# Changing a nanobody against Halioglobus valyl-tRNA synthetase

The starting design was a 123-residue nanobody set against a largely helical surface of valyl-tRNA synthetase from Halioglobus, possibly a single domain of the enzyme. All structures and binding outcomes here were computed, not measured.

Target: MARRDALWDIDRLFIMEEKMRYSPIVLALFAIASQAQDAPIDRNSYCSNIANFAERAMQNRQAGLPPGSQINNIRLYFTTDAEREAANALVESAWKKKQASTPRRQQIQTNRFRDNAEEYCLKGKIFP

Starting nanobody: QVQLQESGGGLVQPGGSLRLSCAASGDSYIFFRMGWYRQAPGHQRELVAVKDNNGRTTYTESVKGRFTISRDNARKMVYLQMNSLKPEDTAVYYCNAKAFSLGDPSPEDYDYWGQGTQVTVSS

A model of the two together, with the target as the first chain:
């Protein structure tokens, strides 16, 4: 189980949902962070994580994978119903995009989708 | 294209209740704000209630405590529960949705309106 990626990888979710690998003091600190989920660390960092999620979704779309390939990622990265609904809508948007004919064009599509998702997240128009 | 279809209007006695529904259609569109406006004869169209993607709601003052907006984002629906209706609530109620598509190379915001549903509160 690789745990090396950004704010939305297994280590973040592991810390917030993992059982008794941590002392009560560490668990209390993570419980405080968990209760602040409606006021995230800051909007720029939150939307950077959304951009990374969008990039991965479009990479999978451009690679020809089905939209079901995102089910586990949505579950791993998002804990609230509102976030999961937003993630599903973003994945739907990715799969409406045509698969490009070359790897370079596929990368261009991916970069645009990531950047657009970040911009609209920063505007408060996607994700809570 | 996006289309909005309202339902649930009608005639009701003062103190009564109605529930308005609005269904949005439009593949690949994200509706980041949905809501209700109303227009009474001789008046400008006014905001009643809106709800955006982050769950934040805004109500005009005259309906606070009586009206409740809700959304079903999976079904692309917005609802307005109207309780304790008064004659001054009589108006045509319009569904409004603000949307964009991330599939576009340069997404733009779009503003869509329904055709309206009449609500009449009369003794």
């Amino acid at each position: 189980m690789a745990r090396r990626d950004a704010l939305w990888d297994i280590d973040r979710l592991f810390i917030m949902e993992e059982k008794m690998r941590y002392s009560p003091i560490v668990l209390a600190l993570f419980a405080i962070a968990s209760q602040a989920q409606d006021a995230p660390i800051d909007r720029n960092s939150y939307c950077s994580n959304i951009a990374n999620f969008a990039e991965r979704a479009m990479q999978n779309r451009q690679a020809g994978l089905p939209p079901g390939s995102q089910i586990n990622n949505i579950r791993l990265y998002f804990t609230t119903d509102a976030e999961r609904e937003a993630a599903n809508a973003l994945v739907e948007s990715a799969w409406k995009k045509k698969q490009a004919s070359t790897p370079r064009r596929q990368q261009i599509q991916t970069n645009r989708f990531r950047d657009n998702a970040e911009e609209y997240c920063l505007k408060g128009k996607i994700f809570p | 294209q996006v289309q909005l279809q309202e339902s649930g209007g009608g005639l009701v006695q003062p103190g009564g209740s109605l529930r308005l529904s609005c269904a949005a259609s439009g593949d690949s569109y994200i509706f980041f704000r949905m809501g209700w406006y109303r227009q009474a004869p001789g008046h400008q169209r006014e905001l009643v209630a809106v709800k955006d993607n982050n769950g934040r709601t805004t109500y005009t003052e005259s309906v606070k405590g009586r009206f409740t907006i809700s959304r079903d984002n999976a079904r692309k629906m917005v609802y307005l529960q109207m309780n304790s209706l008064k004659p001054e609530d009589t108006a045509v109620y319009y569904c409004n949705a603000k949307a964009f598509s991330l599939g576009d190379p340069s997404p733009e915001d779009y503003d869509y309106w329904g055709q309206g549903t009449q609500v009449t509160v009369s003794s």

Residues are numbered sequentially along each chain, without an antibody numbering scheme. CDR3 made most of the contacts: Leu102 lay against the target's Phe113, Asn116 and Ala117, while Phe100, Pro107 and Asp109 gathered around its Tyr120. CDR1 and CDR2 reached the target's C-terminal loop, and CDR1 also met its Lys96. This design was the first baseline, the best so far against which each round was judged.

## Round 1: p.Phe100Glu and p.Gly103Met

With p.Phe100Glu and p.Gly103Met in CDR3, the nanobody was predicted to bind more weakly. Phe100 had rested on the target's Tyr120, Lys125 and Ile126, and the Gly103 backbone had hydrogen-bonded to its Lys97. The variant could not be placed reliably. Either a charge in a greasy site or bulk in place of glycine might have been responsible.

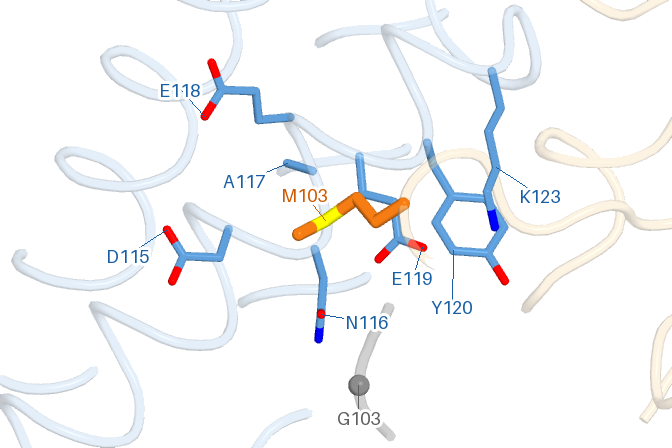
The p.Gly103Met change overlaid on the earlier pose near target Asn116 and Tyr120, with the old side chain gray, the new one orange and target residues blue. In every panel, a dashed line is a polar contact in that particular model; the text goes by what most predictions agree on, which may be fewer bonds.

## Round 2: p.Glu108Arg

The CDR3 change p.Glu108Arg was predicted to boost binding greatly. Glu108 had only grazed the target's Tyr120, whereas Arg108 made a backbone hydrogen bond to it, and Pro107 lost one. Framework Asn73 also reached target Glu85. No new salt bridge appeared, so the contacts hardly explained so large a gain. This became the baseline.

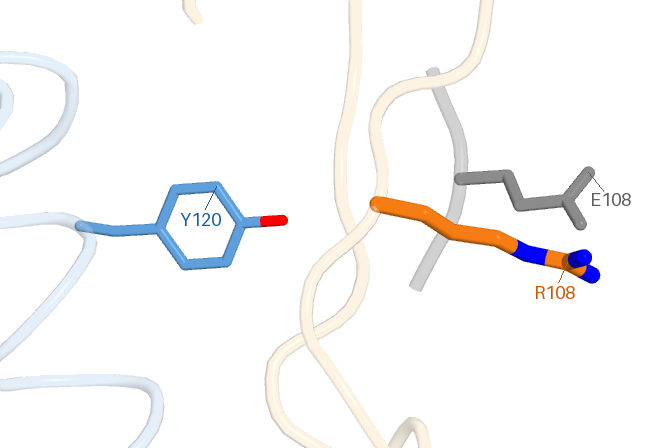
The p.Glu108Arg change beside target Tyr120.

## Round 3: p.Phe100Val and p.Leu102Asn

Combining p.Phe100Val with p.Leu102Asn was predicted to be very harmful, and no dependable pose emerged. Leu102 had nestled among the target's Leu90, Phe113, Asn116 and Ala117, a mostly nonpolar patch that probably suited an amide poorly. Valine also offered less surface than Phe100, and the two effects could not be separated.

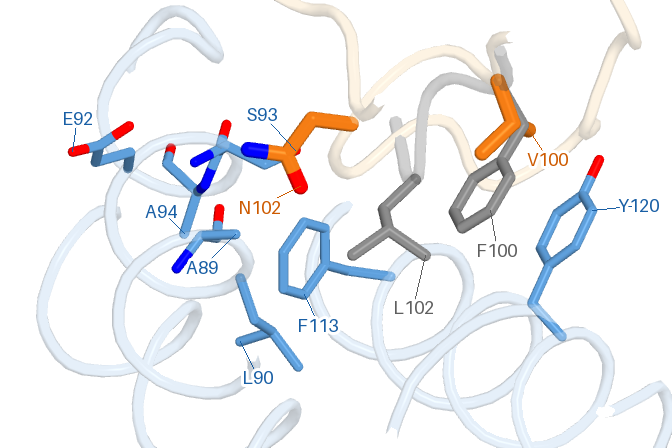
The p.Leu102Asn and p.Phe100Val changes overlaid on the earlier pose near target Leu90, Phe113 and Tyr120.

## Round 4: p.Pro105Lys and p.Asp109Tyr

The modelled interface deteriorated sharply with p.Pro105Lys and p.Asp109Tyr, leaving the pose uncertain. In CDR3, Pro105 had touched target Arg112, an unpromising neighbour for lysine. Asp109 had hydrogen-bonded to target Tyr120 and formed a salt bridge with Lys125, which tyrosine could not reproduce.

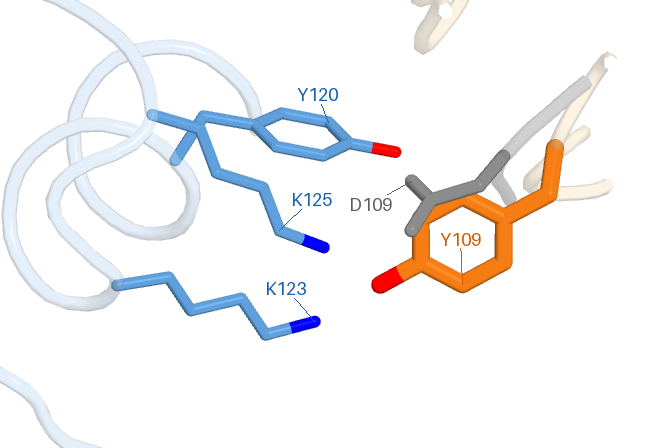
The p.Asp109Tyr change overlaid on the earlier pose near target Tyr120, Lys123 and Lys125.

## Round 5: p.Asn54Trp and p.Asp104Lys

Together, p.Asn54Trp in CDR2 and p.Asp104Lys in CDR3 were predicted to diminish binding greatly. Asn54 had skimmed the target's Gly124, Phe127 and Pro128, and the Asp104 backbone had bonded to its Asn116. With no trustworthy new pose, crowding by tryptophan and the charge reversal both remained possible causes.

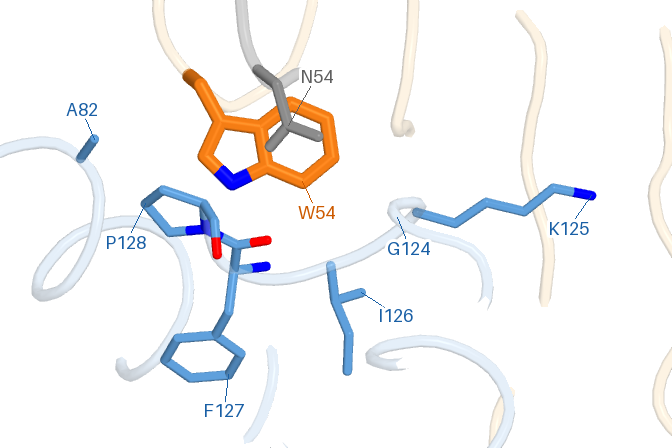
The p.Asn54Trp change near target Gly124, Phe127 and Pro128.

## Round 6: p.Asn53Met and p.Phe100Met

The pair p.Asn53Met and p.Phe100Met was predicted to be harmless, without real benefit. Position 53 in CDR2 traded a hydrogen bond to the target's Lys125 backbone for nonpolar contact with its Ala86 and Ile126. Met100 kept all of phenylalanine's partners, suggesting that an aromatic ring was dispensable there. The baseline stayed.

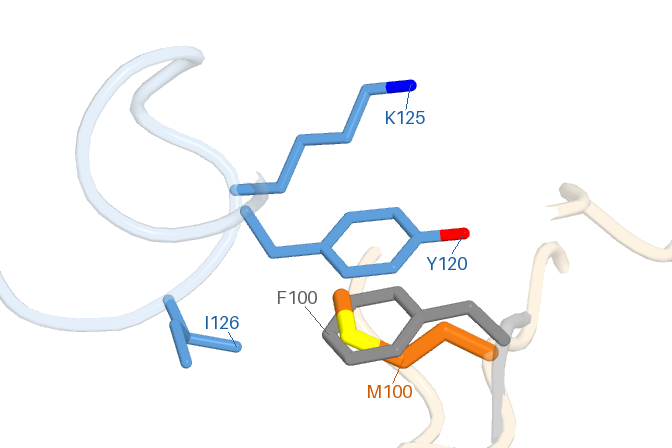
The p.Phe100Met change against target Tyr120, Lys125 and Ile126.

## Round 7: p.Phe100Trp

On its own, p.Phe100Trp gave a nanobody predicted to bind far more weakly, with no reliable pose. The space bounded by target Tyr120, Lys125 and Ile126 had accepted phenylalanine and methionine, so the broad, rigid indole was probably too large.

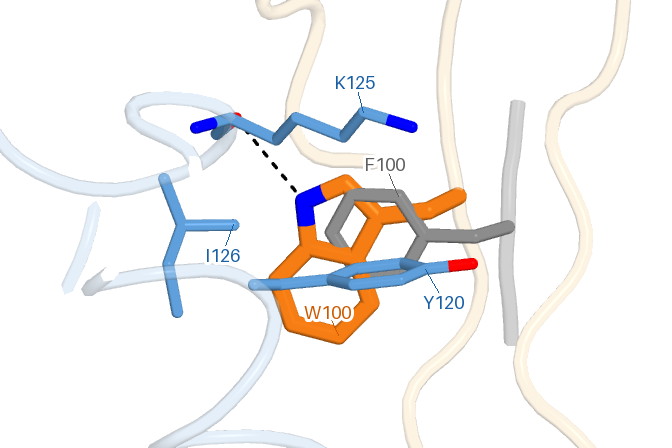
The p.Phe100Trp change beside target Tyr120, Lys125 and Ile126.

## Round 8: p.Phe100Val and p.Ser101Asp

With p.Phe100Val and p.Ser101Asp, the modelled interface improved. Val100 kept only the contact with target Tyr120. Ser101 had scarcely reached target Asn116, but Asp101 formed a salt bridge with Lys97 on the target. Asp109 gained a backbone bond to Tyr120, while Arg108 lost its own. The new charge pair was a plausible, though not isolated, source of the gain, and valine's acceptability here cast suspicion on Asn102 in round 3. Both changes entered the baseline.

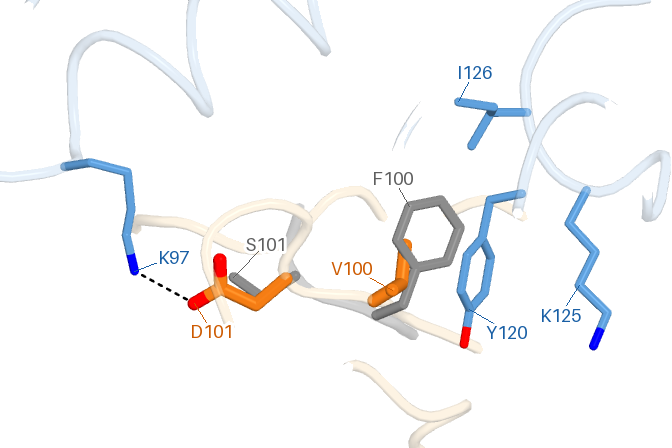
The p.Phe100Val and p.Ser101Asp changes with target Lys97, Tyr120, Lys125 and Ile126.

## Round 9: p.Phe31Ile

In CDR1, p.Phe31Ile left predicted binding about the same. Neither side chain made lasting contact with the target. Nearby, Ser28 and Phe32 picked up target Lys96 and Ile126, respectively, while framework Lys76 approached the like charge of Lys96. The change was not adopted.

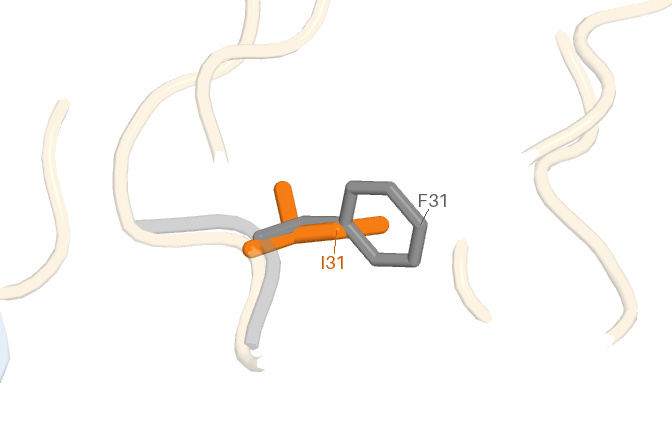
The p.Phe31Ile change, with no target residue near enough to draw.

## Round 10: p.Pro107Leu

The CDR3 change p.Pro107Leu was predicted to be very harmful. Leucine kept proline's contacts with target Asn116 and Tyr120, and added Glu119 and a backbone bond to Tyr120. However, the nanobody's Asp109 lost both its hydrogen bonds to that tyrosine. Proline's constrained backbone may have held the loop in a shape that mattered more than the extra contact.

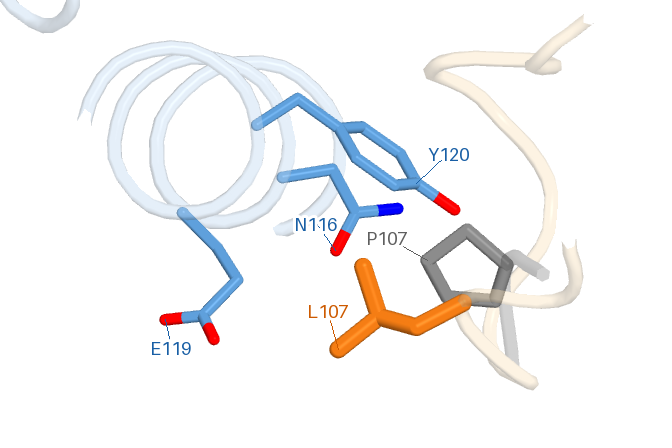
The p.Pro107Leu change against target Asn116, Glu119 and Tyr120.

## Round 11: p.Gly26Val and p.Phe31Ile

The nanobody carrying p.Gly26Val and p.Phe31Ile in CDR1 was predicted to bind more tightly. Gly26 had made no persistent contact, but the Val26 backbone hydrogen-bonded to target Lys96, which Ser28 also touched. Ile31 still had no steady partner. Since p.Phe31Ile alone had been neutral on this baseline, valine probably supplied the gain, perhaps by restricting a flexible backbone. Both changes were carried forward.

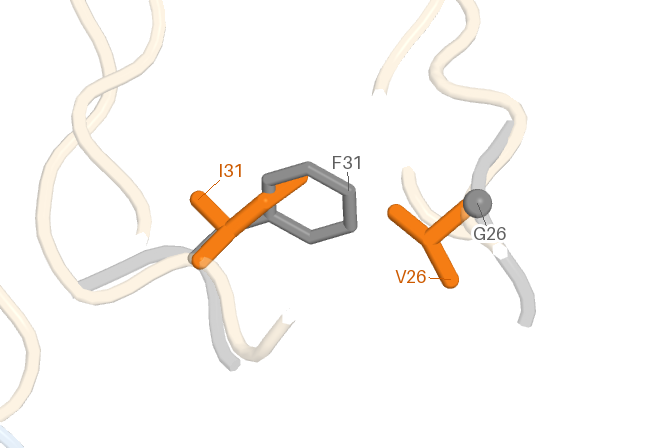
The p.Gly26Val and p.Phe31Ile changes, with the old nanobody overlaid on the new pose and no target residue near enough to draw.

## Round 12: p.Leu102Trp and p.Gly103Trp

Introducing p.Leu102Trp and p.Gly103Trp made the modelled interface deteriorate severely. Trp102 retained leucine's partners and added target Leu90, Ser93 and Ile126. Trp103 pressed on target Met58, Lys97 and Phe113, where glycine had made only glancing contacts. Meanwhile, the nanobody's Ser28 lost its hold on target Ser93, Lys96 and Lys97, suggesting that the added bulk displaced CDR1.

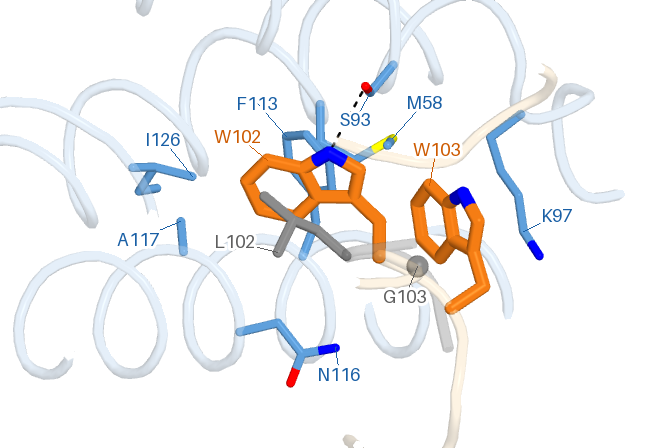
The p.Leu102Trp and p.Gly103Trp changes among target Met58, Ser93, Lys97 and Phe113.

## Round 13: p.Pro105Val

The change p.Pro105Val was predicted to be harmless but was not kept. Valine lay against target Arg112 as proline had, so a compact nonpolar side chain seemed sufficient at this CDR3 position.

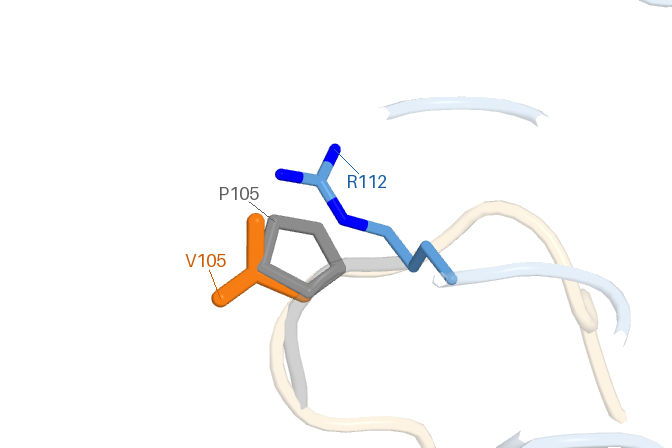
The p.Pro105Val change beside target Arg112.

## Round 14: p.Val100Trp

With p.Val100Trp, the design was predicted to bind much more weakly. Valine had rested on target Tyr120, whereas the tryptophan variant found no convincing pose. This echoed round 7 and again suggested a size limit.

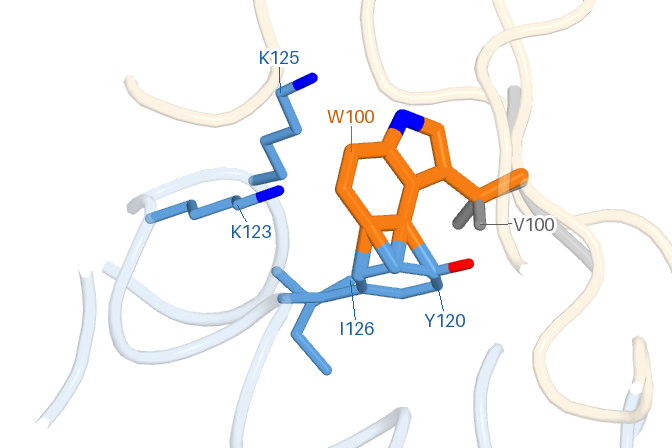
The p.Val100Trp change near target Tyr120, Lys123, Lys125 and Ile126.

## Round 15: p.Arg108Lys and p.Asp109Ile

The changes p.Arg108Lys and p.Asp109Ile were predicted to diminish binding. Lys108 kept the positive charge and made a backbone bond to target Tyr120, which arginine had only brushed. Ile109 gave up aspartate's hydrogen bonds to Tyr120 and its salt bridge to target Lys125, probably the costlier change. The baseline stayed.

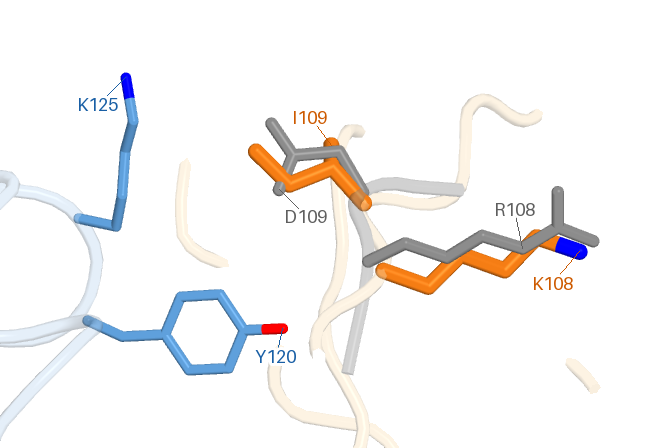
The p.Asp109Ile and p.Arg108Lys changes beside target Tyr120 and Lys125.

## The resulting design

The best design came from round 11 and carried p.Gly26Val, p.Phe31Ile, p.Phe100Val, p.Ser101Asp and p.Glu108Arg. It had a confidently modelled interface and was predicted to bind far more tightly than the starting nanobody.

Final nanobody: QVQLQESGGGLVQPGGSLRLSCAASVDSYIIFRMGWYRQAPGHQRELVAVKDNNGRTTYTESVKGRFTISRDNARKMVYLQMNSLKPEDTAVYYCNAKAVDLGDPSPRDYDYWGQGTQVTVSS

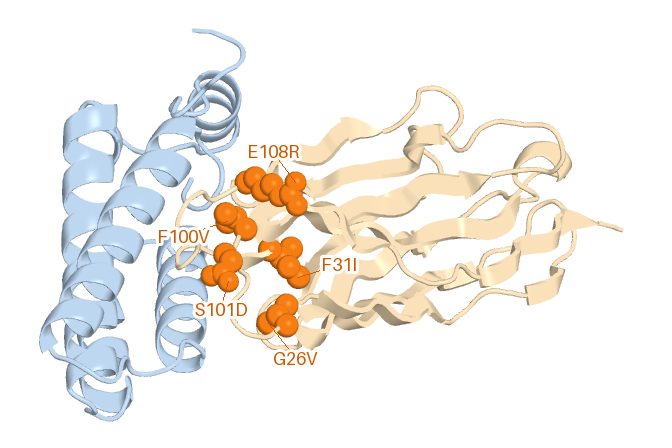
The whole final complex, with the target pale blue, the nanobody pale orange and side chains that differ from the start as orange spheres.

## What this target wants from a binder

The predictions favored a CDR3 fitted closely around the target's Asn116 and Tyr120, with leucine at 102 against the Phe113 patch, proline at 107, and a nonpolar residue no larger than phenylalanine at 100. They favored aspartates at 101 and 109, facing target Lys97 and Lys125, and arginine over glutamate at 108, for reasons the contacts left unclear.

CDR1 supported this core, with the backbones of Val26 and Ser28 bonded to target Lys96 and Ser93. Framework Asn73 and Lys76 met target Glu85 and Glu92. Positions 31 and 105 tolerated the nonpolar replacements isoleucine and valine.

The predictions argued most clearly against tryptophan at 100 and leucine at 107. Paired changes also cautioned against replacing Asp109, making 102 polar, or adding bulk at 103. Extra contacts did not pay when established hydrogen bonds were lost elsewhere.